Mutating a nanobody against an MmcQ-like protein

Target, an MmcQ-like protein from Actinomycetota: MTRDLLVQICLEQPEAIEDFPFGEHVSVFKVGGKMFALLPFGSDVVSVTVKCDPGKAESLRQKYSAVRASNFHKKHWNRVFLDGSIPLKEIQEWIEDSYDLVVDNLPKTLRSRLQQEIRDLGD

Starting nanobody, with residues numbered sequentially: QVQLQESGGGLVEAGGSLRLSCLGSGLTSGFPLLGWFRQAPGKEREFVASILTETGGTNYADSVKGRFTISRDNAKNTVYLQMSSLKPEDTAVYYCAGFDPSSRTVWGQGTQVTVSS

Here is the predicted structure of the unmutated complex.
């Protein structure tokens, strides 16, 4: 149930796709070929791993016990556990922020087009 | 730059065991997903096993379940494939792979495994 809501949030981002690299035990959400969210299958507690600026990433980890540094990139990626302690709206905002950070680092033409599309949606 | 290097391949009798190793600077701490693929002569490269860095969760192709085990050692930047109960059908070049969040899959050069009947 909660996992399906996170999938929906990820796929609502402009030109986002879901991929299953190396098999079906994890969903990877991409824009322009680059990951902005990672969502494992089969966990008792659902988690999503998202990109975040290092200062904010550390601040969120200090504020919320359900926010941990990612095991693959502790500086720029946070793993967020959906244990009920964090409102889904905040987690949605962090997914959207991750998407924006990834778009900001895409090649100029694609970046500019996606940023205009985001502005046109009123997000 | 991460370069992946496999080792541990060789010739082994059916029913035997081998352990493959994959070494790369940053291998176990830079990739969300790590895995092994194989390619037999005249066939396409196929998935064998993967390990998810966030959870340690593993996934296996049906043809190797119960016989092969993927693992990692973060201190050594090494991913392993322990192969047991080997069959002639397991004969292939085995490739280590890492999924990079910002680009495409990184591949090793491969190591030959030959299982004699």

All structures and binding outcomes here come from computed predictions, not from measurements.

Is binding to the target diminished in the F31L+G35N+G57H variant?

Prediction: Yes, greatly, and the starting nanobody remains the baseline. Its Phe31 (CDR1), Gly35 (CDR1) and Gly57 (CDR2) only graze the target's Phe72, Phe22 and His25, respectively. The variant cannot be placed reliably on the target. Replacing glycines may crowd the site or strain the backbone, but no mutation can be singled out.

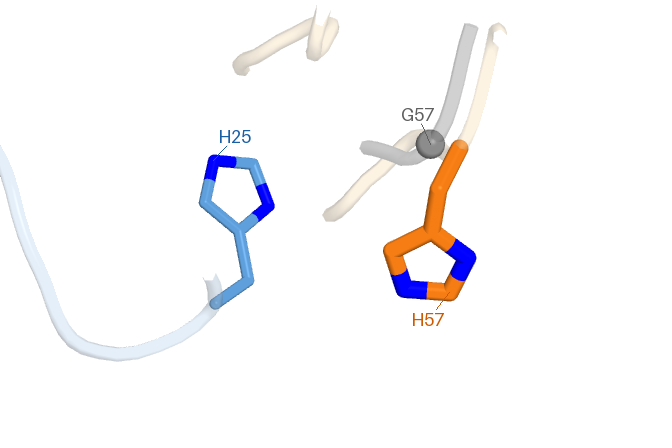
G57H near target His25, with the old side chain in gray, the new one in orange and target residues in blue. The close-ups each come from a single predicted structure, whose polar contacts are dashed; only those that persist from model to model count as bonds in the text.

Suppose S29G+F31P+F99R is introduced. What happens to binding?

Prediction: It drops sharply, and the variant is discarded. The binder's Ser29 and Phe31 make only glancing contacts around target Phe72, whereas Phe99 in CDR3 lies against target Pro21, Val28 and Lys30. The variant has no dependable modelled position. Arginine would bring positive charge to a largely nonpolar patch beside a lysine, though the CDR1 mutations could also be responsible.

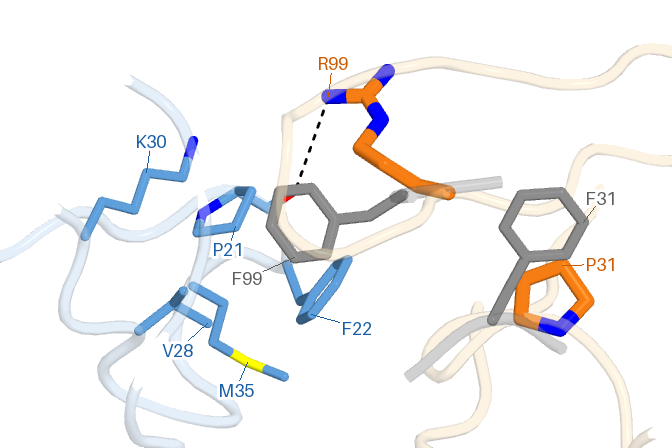
F99R and F31P, with target Pro21, Phe22, Val28, Lys30 and Met35.

Is T58Y+S102P+S103I a favorable change for binding?

Prediction: No, it is strongly unfavorable, so the baseline stands. The binder's Thr58 skims target His25, Ser102 forms a backbone hydrogen bond with target Lys34, and Ser103 has no consistent partner. How the variant would sit is uncertain. Proline restricts the backbone and lacks an amide hydrogen, so it may disturb this CDR3 turn, but its effect is not isolated.

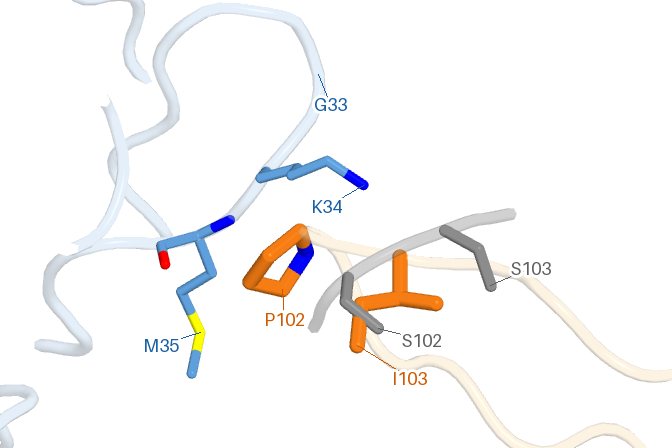
S102P and S103I laid onto the earlier design's pose, near target Gly33, Lys34 and Met35.

What is the verdict on L52I+N59L+F99L?

Prediction: Neutral, and it is not adopted. In CDR2, Ile52 keeps target Val26 but trades Leu38 and Pro40 for His25, while Leu59 adds target Gly23 to its His25 contact. Leu99 touches target Phe22 in place of Lys30. The binder's Pro101 loses its hold on target Met35, but Ser103 gains a hydrogen bond to that residue's backbone. Gains and losses may cancel.

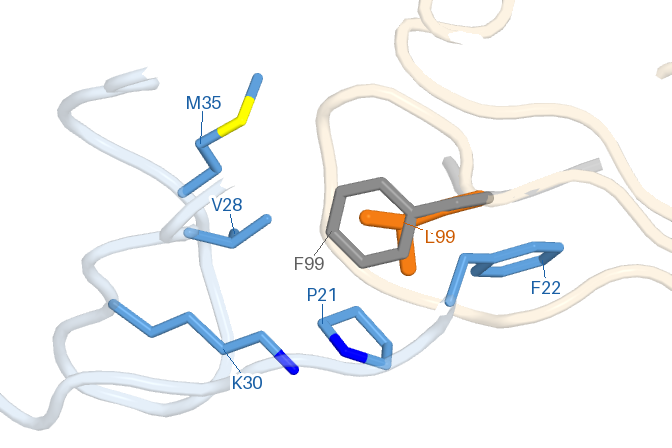
F99L among target Pro21, Phe22, Val28, Lys30 and Met35.

Relative to the baseline, would L33I raise or lower binding?

Prediction: Raise it, and this variant becomes the baseline. Leucine and isoleucine at this CDR1 position both nestle against target Pro21, Phe22 and Val26. Elsewhere, the binder's Ser103 gains a hydrogen bond to the backbone of target Gly33, while Leu52 loses target Leu38 and Pro40. Isoleucine branches closer to the backbone and may fit the nonpolar patch better, although its unchanged partners do not explain the gain.

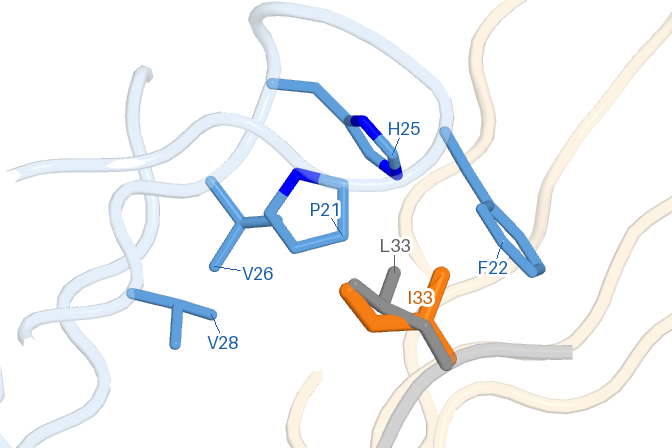
L33I beside target Pro21, Phe22, His25, Val26 and Val28.

What does T53M+S103N+T105I do to the binder's affinity?

Prediction: It lowers it substantially, and the L33I baseline stays. Met53 in CDR2 keeps the backbone hydrogen bond to target Asn71 but loses threonine's packing against Asn71 and Phe72. Asn103 hydrogen-bonds to target Lys30 instead of the Gly33 backbone. Ile105 in CDR3 only brushes target Phe22, which threonine rested against. The new bond apparently cannot offset losses at both aromatic residues.

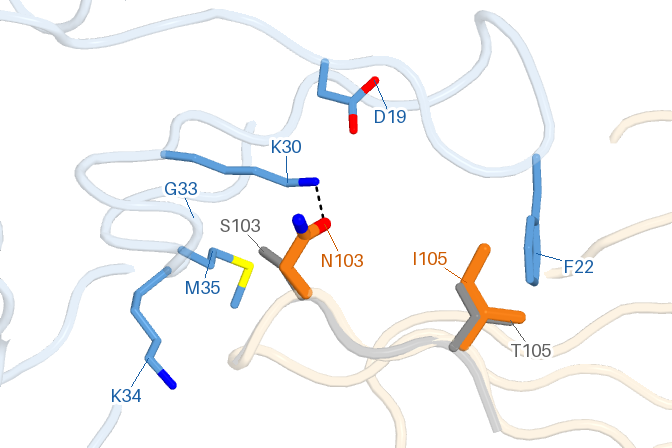
S103N and T105I, with target Phe22, Lys30, Gly33 and their neighbors.

Is binding diminished in the P101T variant?

Prediction: No, it is about the same, and the baseline is unchanged. Pro101 in CDR3 contacts target Met35 and shares a backbone hydrogen bond with it. Thr101 gives up both and meets target Phe72 and His73, while the binder's Ser103 shifts its hydrogen bond from the backbone of target Gly33 to that of Met35. The loop seems to have an alternative, comparable arrangement.

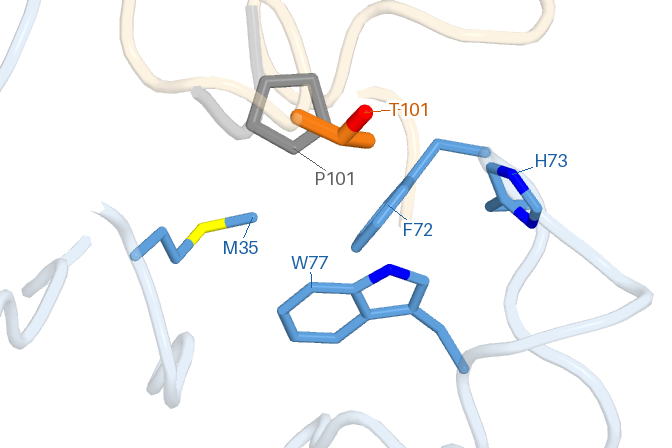
P101T near target Met35, Phe72, His73 and Trp77.

If I33L+L52I+P101S is introduced, what happens to binding?

Prediction: It decreases, so these mutations are dropped. The binder's residues 33 and 52 keep their partners, but Ser101 leaves target Met35 for Phe72. Despite new hydrogen bonds elsewhere, the binder's Thr53 loses its backbone bond to target Asn71, and Glu54 loses its packing against target Thr49. Undoing the helpful L33I mutation probably contributes.

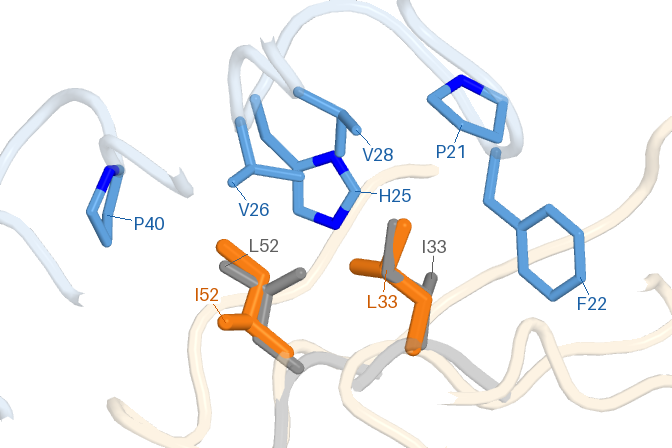
I33L and L52I, with target Pro21, Phe22, His25, Val26, Val28 and Pro40.

Would T53I+T55S+N59L be favorable for binding?

Prediction: No, unfavorable, and the baseline holds. In CDR2, Ile53 still lies against target Asn71 and Phe72 but lacks the backbone hydrogen bond to Asn71. Ser55, a methyl group smaller than threonine, loses target Pro40 and only grazes Arg79. Leu59 again reaches target Gly23 and His25. Since N59L also appeared in a neutral variant, the other two mutations are likelier causes.

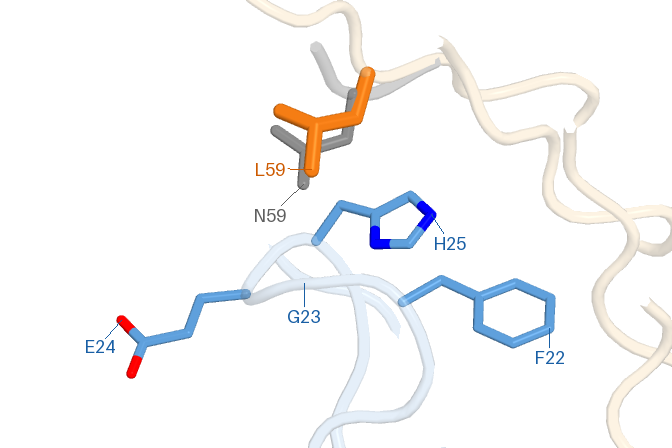
N59L beside target Phe22, Gly23, Glu24 and His25.

What is the verdict on T53S?

Prediction: Neutral, and Thr53 is retained. Serine preserves the backbone hydrogen bond to target Asn71 while giving up packing against Asn71 and Phe72. The binder's Gly30 gains a backbone bond to target Phe72, and Glu54 loses a bond to target Ser70. Threonine's packing thus looks dispensable, which suggests that its loss alone does not explain the earlier T53M+S103N+T105I result.

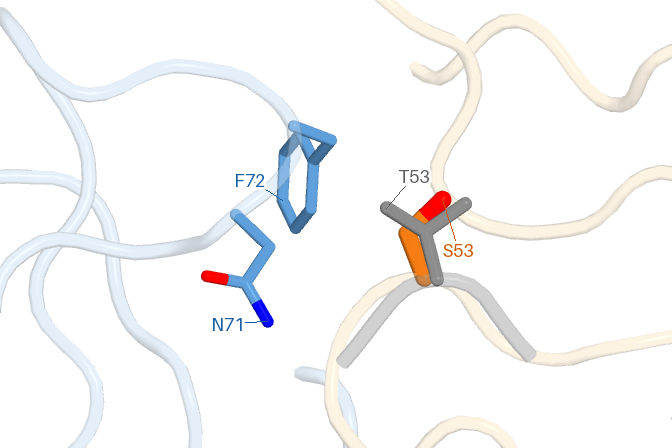
T53S next to target Asn71 and Phe72.

Would T28I+F99Y+P101T raise or lower binding relative to the baseline?

Prediction: Raise it, and all three mutations join L33I in the new baseline. The binder's residue 28 has no lasting target contact before or after. Tyr99 keeps phenylalanine's contacts with target Pro21, Phe22 and Val28 but not Lys30. Thr101 touches target Met35 and Phe72, without proline's backbone bond to Met35. P101T alone was neutral, so the gain seems to need at least one of the others, but the contacts do not reveal why.

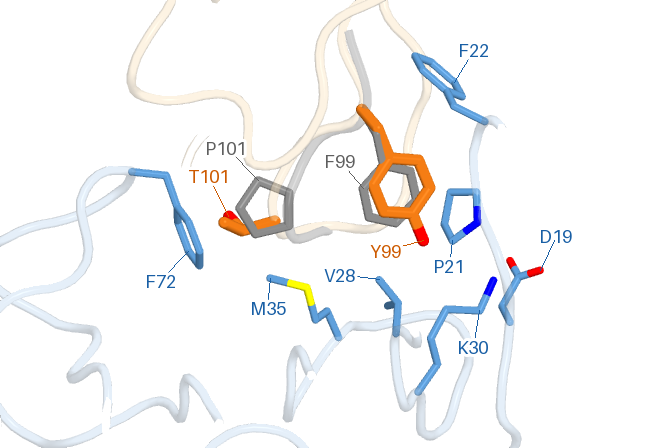
F99Y and P101T, with target Pro21, Phe22, Val28, Met35, Phe72 and nearby residues.

What does N59Y+Y99F+S103Q do to affinity?

Prediction: It lowers it, and the variant is set aside. Tyr59 lies against target Gly23 and His25 but forfeits the hydrogen bond that Asn59 makes to the target's Phe22 backbone in this baseline. Phe99 regains target Lys30. Gln103 loses serine's bond to the target's Gly33 backbone and finds no stable partner, and the binder's Thr101 loses target Phe72. The longer side chains at 59 and 103 may suit these close backbone contacts poorly.

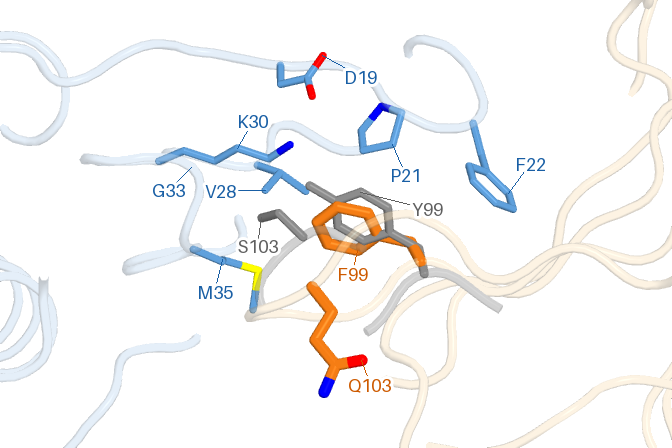
Y99F and S103Q, with target Pro21, Phe22, Val28, Lys30, Gly33 and their neighbors.

Is binding diminished in the S29P+F31Y+R104Y variant?

Prediction: Yes, and the baseline is kept. The binder's residues 29 and 31 only skim the area around target Phe72, before and after. Arg104 has no regular partner, and Tyr104 just reaches target Lys34. The binder even gains contacts, from Gly30 to target Phe72 and from Ser102 to target Lys34, so contacts leave the decline unexplained. Proline might constrain CDR1 unfavorably.

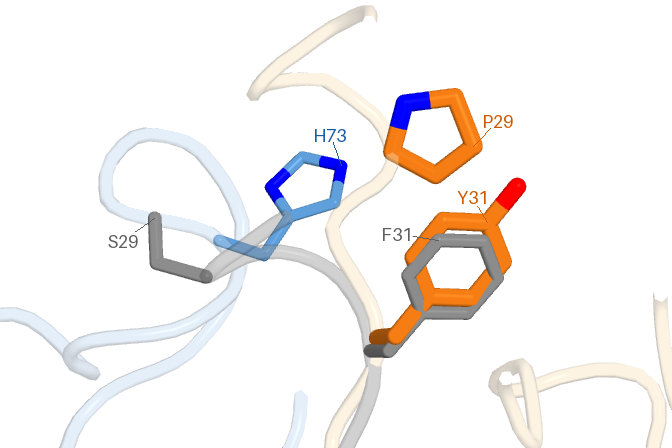
S29P and F31Y near target His73, with the old binder laid onto the new pose.

Suppose S102D is introduced. What happens to binding?

Prediction: It stays put, and so does the baseline. Ser102 in CDR3 lightly touches target Gly33 and Lys34, while Asp102 settles against Lys34. Opposite charges might seem a natural match, but no salt bridge appears in the model. The attraction may be offset by the cost of stripping water from the charged groups.

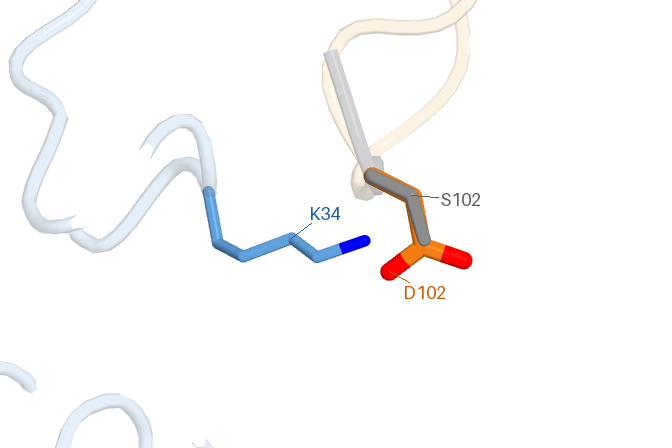
S102D beside target Lys34.

Is L52I on its own favorable for binding?

Prediction: It is neither favorable nor harmful, and Leu52 stays. Leucine contacts target Val26 and Pro40, whereas isoleucine contacts His25 and Val26. Both supply a nonpolar side chain of the same size beside Val26, and exchanging one neighboring contact for another appears to matter little.

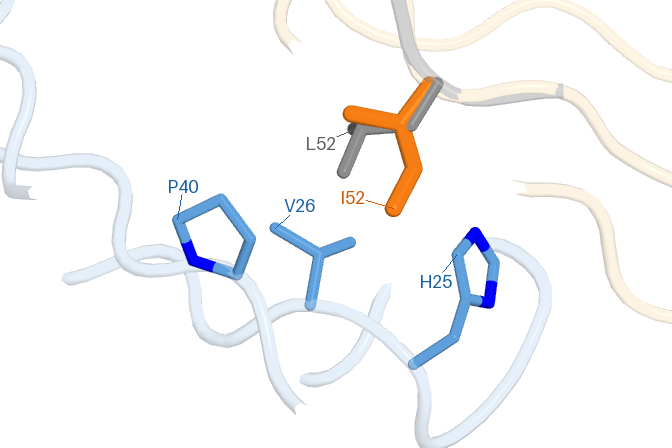
L52I among target His25, Val26 and Pro40.

What is the verdict on G30S+S102N+S103G?

Prediction: Beneficial, and the variant becomes the baseline. The binder's Ser30, like the glycine before it, only grazes target Phe72. Asn102 turns a faint contact into a hydrogen bond with target Lys34. Gly103 loses serine's bond to the target's Gly33 backbone, but the binder's Tyr99 gains a bond to target Lys30. Glycine may give the loop freedom to engage both lysines, though the three mutations cannot be credited separately.

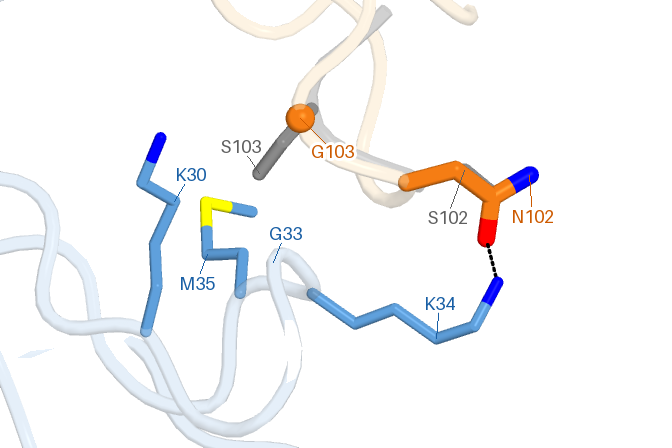
S103G and S102N, with target Lys30, Gly33, Lys34 and Met35.

The best design overall carries T28I+G30S+L33I+F99Y+P101T+S102N+S103G. It has a confidently modelled interface and is predicted to bind far better than the starting nanobody.

Final sequence: QVQLQESGGGLVEAGGSLRLSCLGSGLISSFPILGWFRQAPGKEREFVASILTETGGTNYADSVKGRFTISRDNAKNTVYLQMSSLKPEDTAVYYCAGYDTNGRTVWGQGTQVTVSS

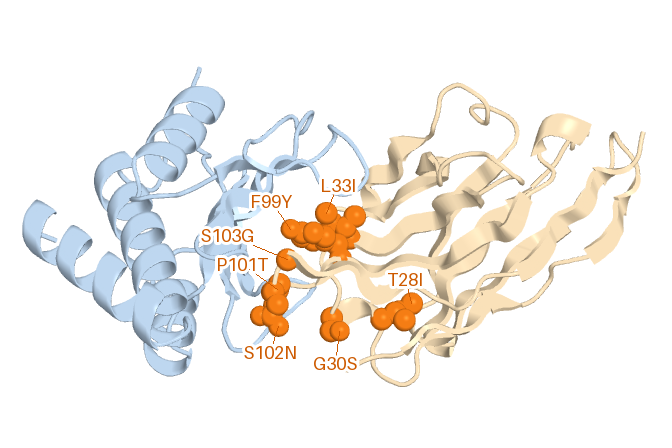
The final complex, with the target in pale blue, the binder in pale orange and side chains that differ from the start as orange spheres.

What does this target want from a binder? The predictions favor a largely nonpolar cradle for target Phe22, formed by the binder's Ile33, Ser50, Ala97, Tyr99 and Thr105, with framework Phe37 and Phe47. Isoleucine is preferred to leucine at 33, the only gain traced to a single mutation. Either suits position 52, beside target Val26.

In CDR2, the predictions favor threonine or serine at 53, with its backbone bond to target Asn71. Glu54, never mutated, hydrogen-bonds to target Thr49, Ser70, Asn71 and Arg79. Nearby, the binder's Pro32 covers target Met35 and Phe72, and Thr55 meets Pro40.

In CDR3, the favored combination is Tyr99, whose ring covers target Pro21 and Val28 and which hydrogen-bonds to Lys30; Thr101, against target Met35, Phe72 and Trp77, with the backbone bond to Met35 restored; Asn102, bonded to target Lys34; and a very small residue at 103.

The predictions argue for caution with arginine at 99, larger residues at 53 or 103, prolines at 29, 31 or 102, and replacing the binder's Gly35 or Gly57. Each appeared only alongside other mutations in variants predicted to bind less well, so none is individually shown to be harmful.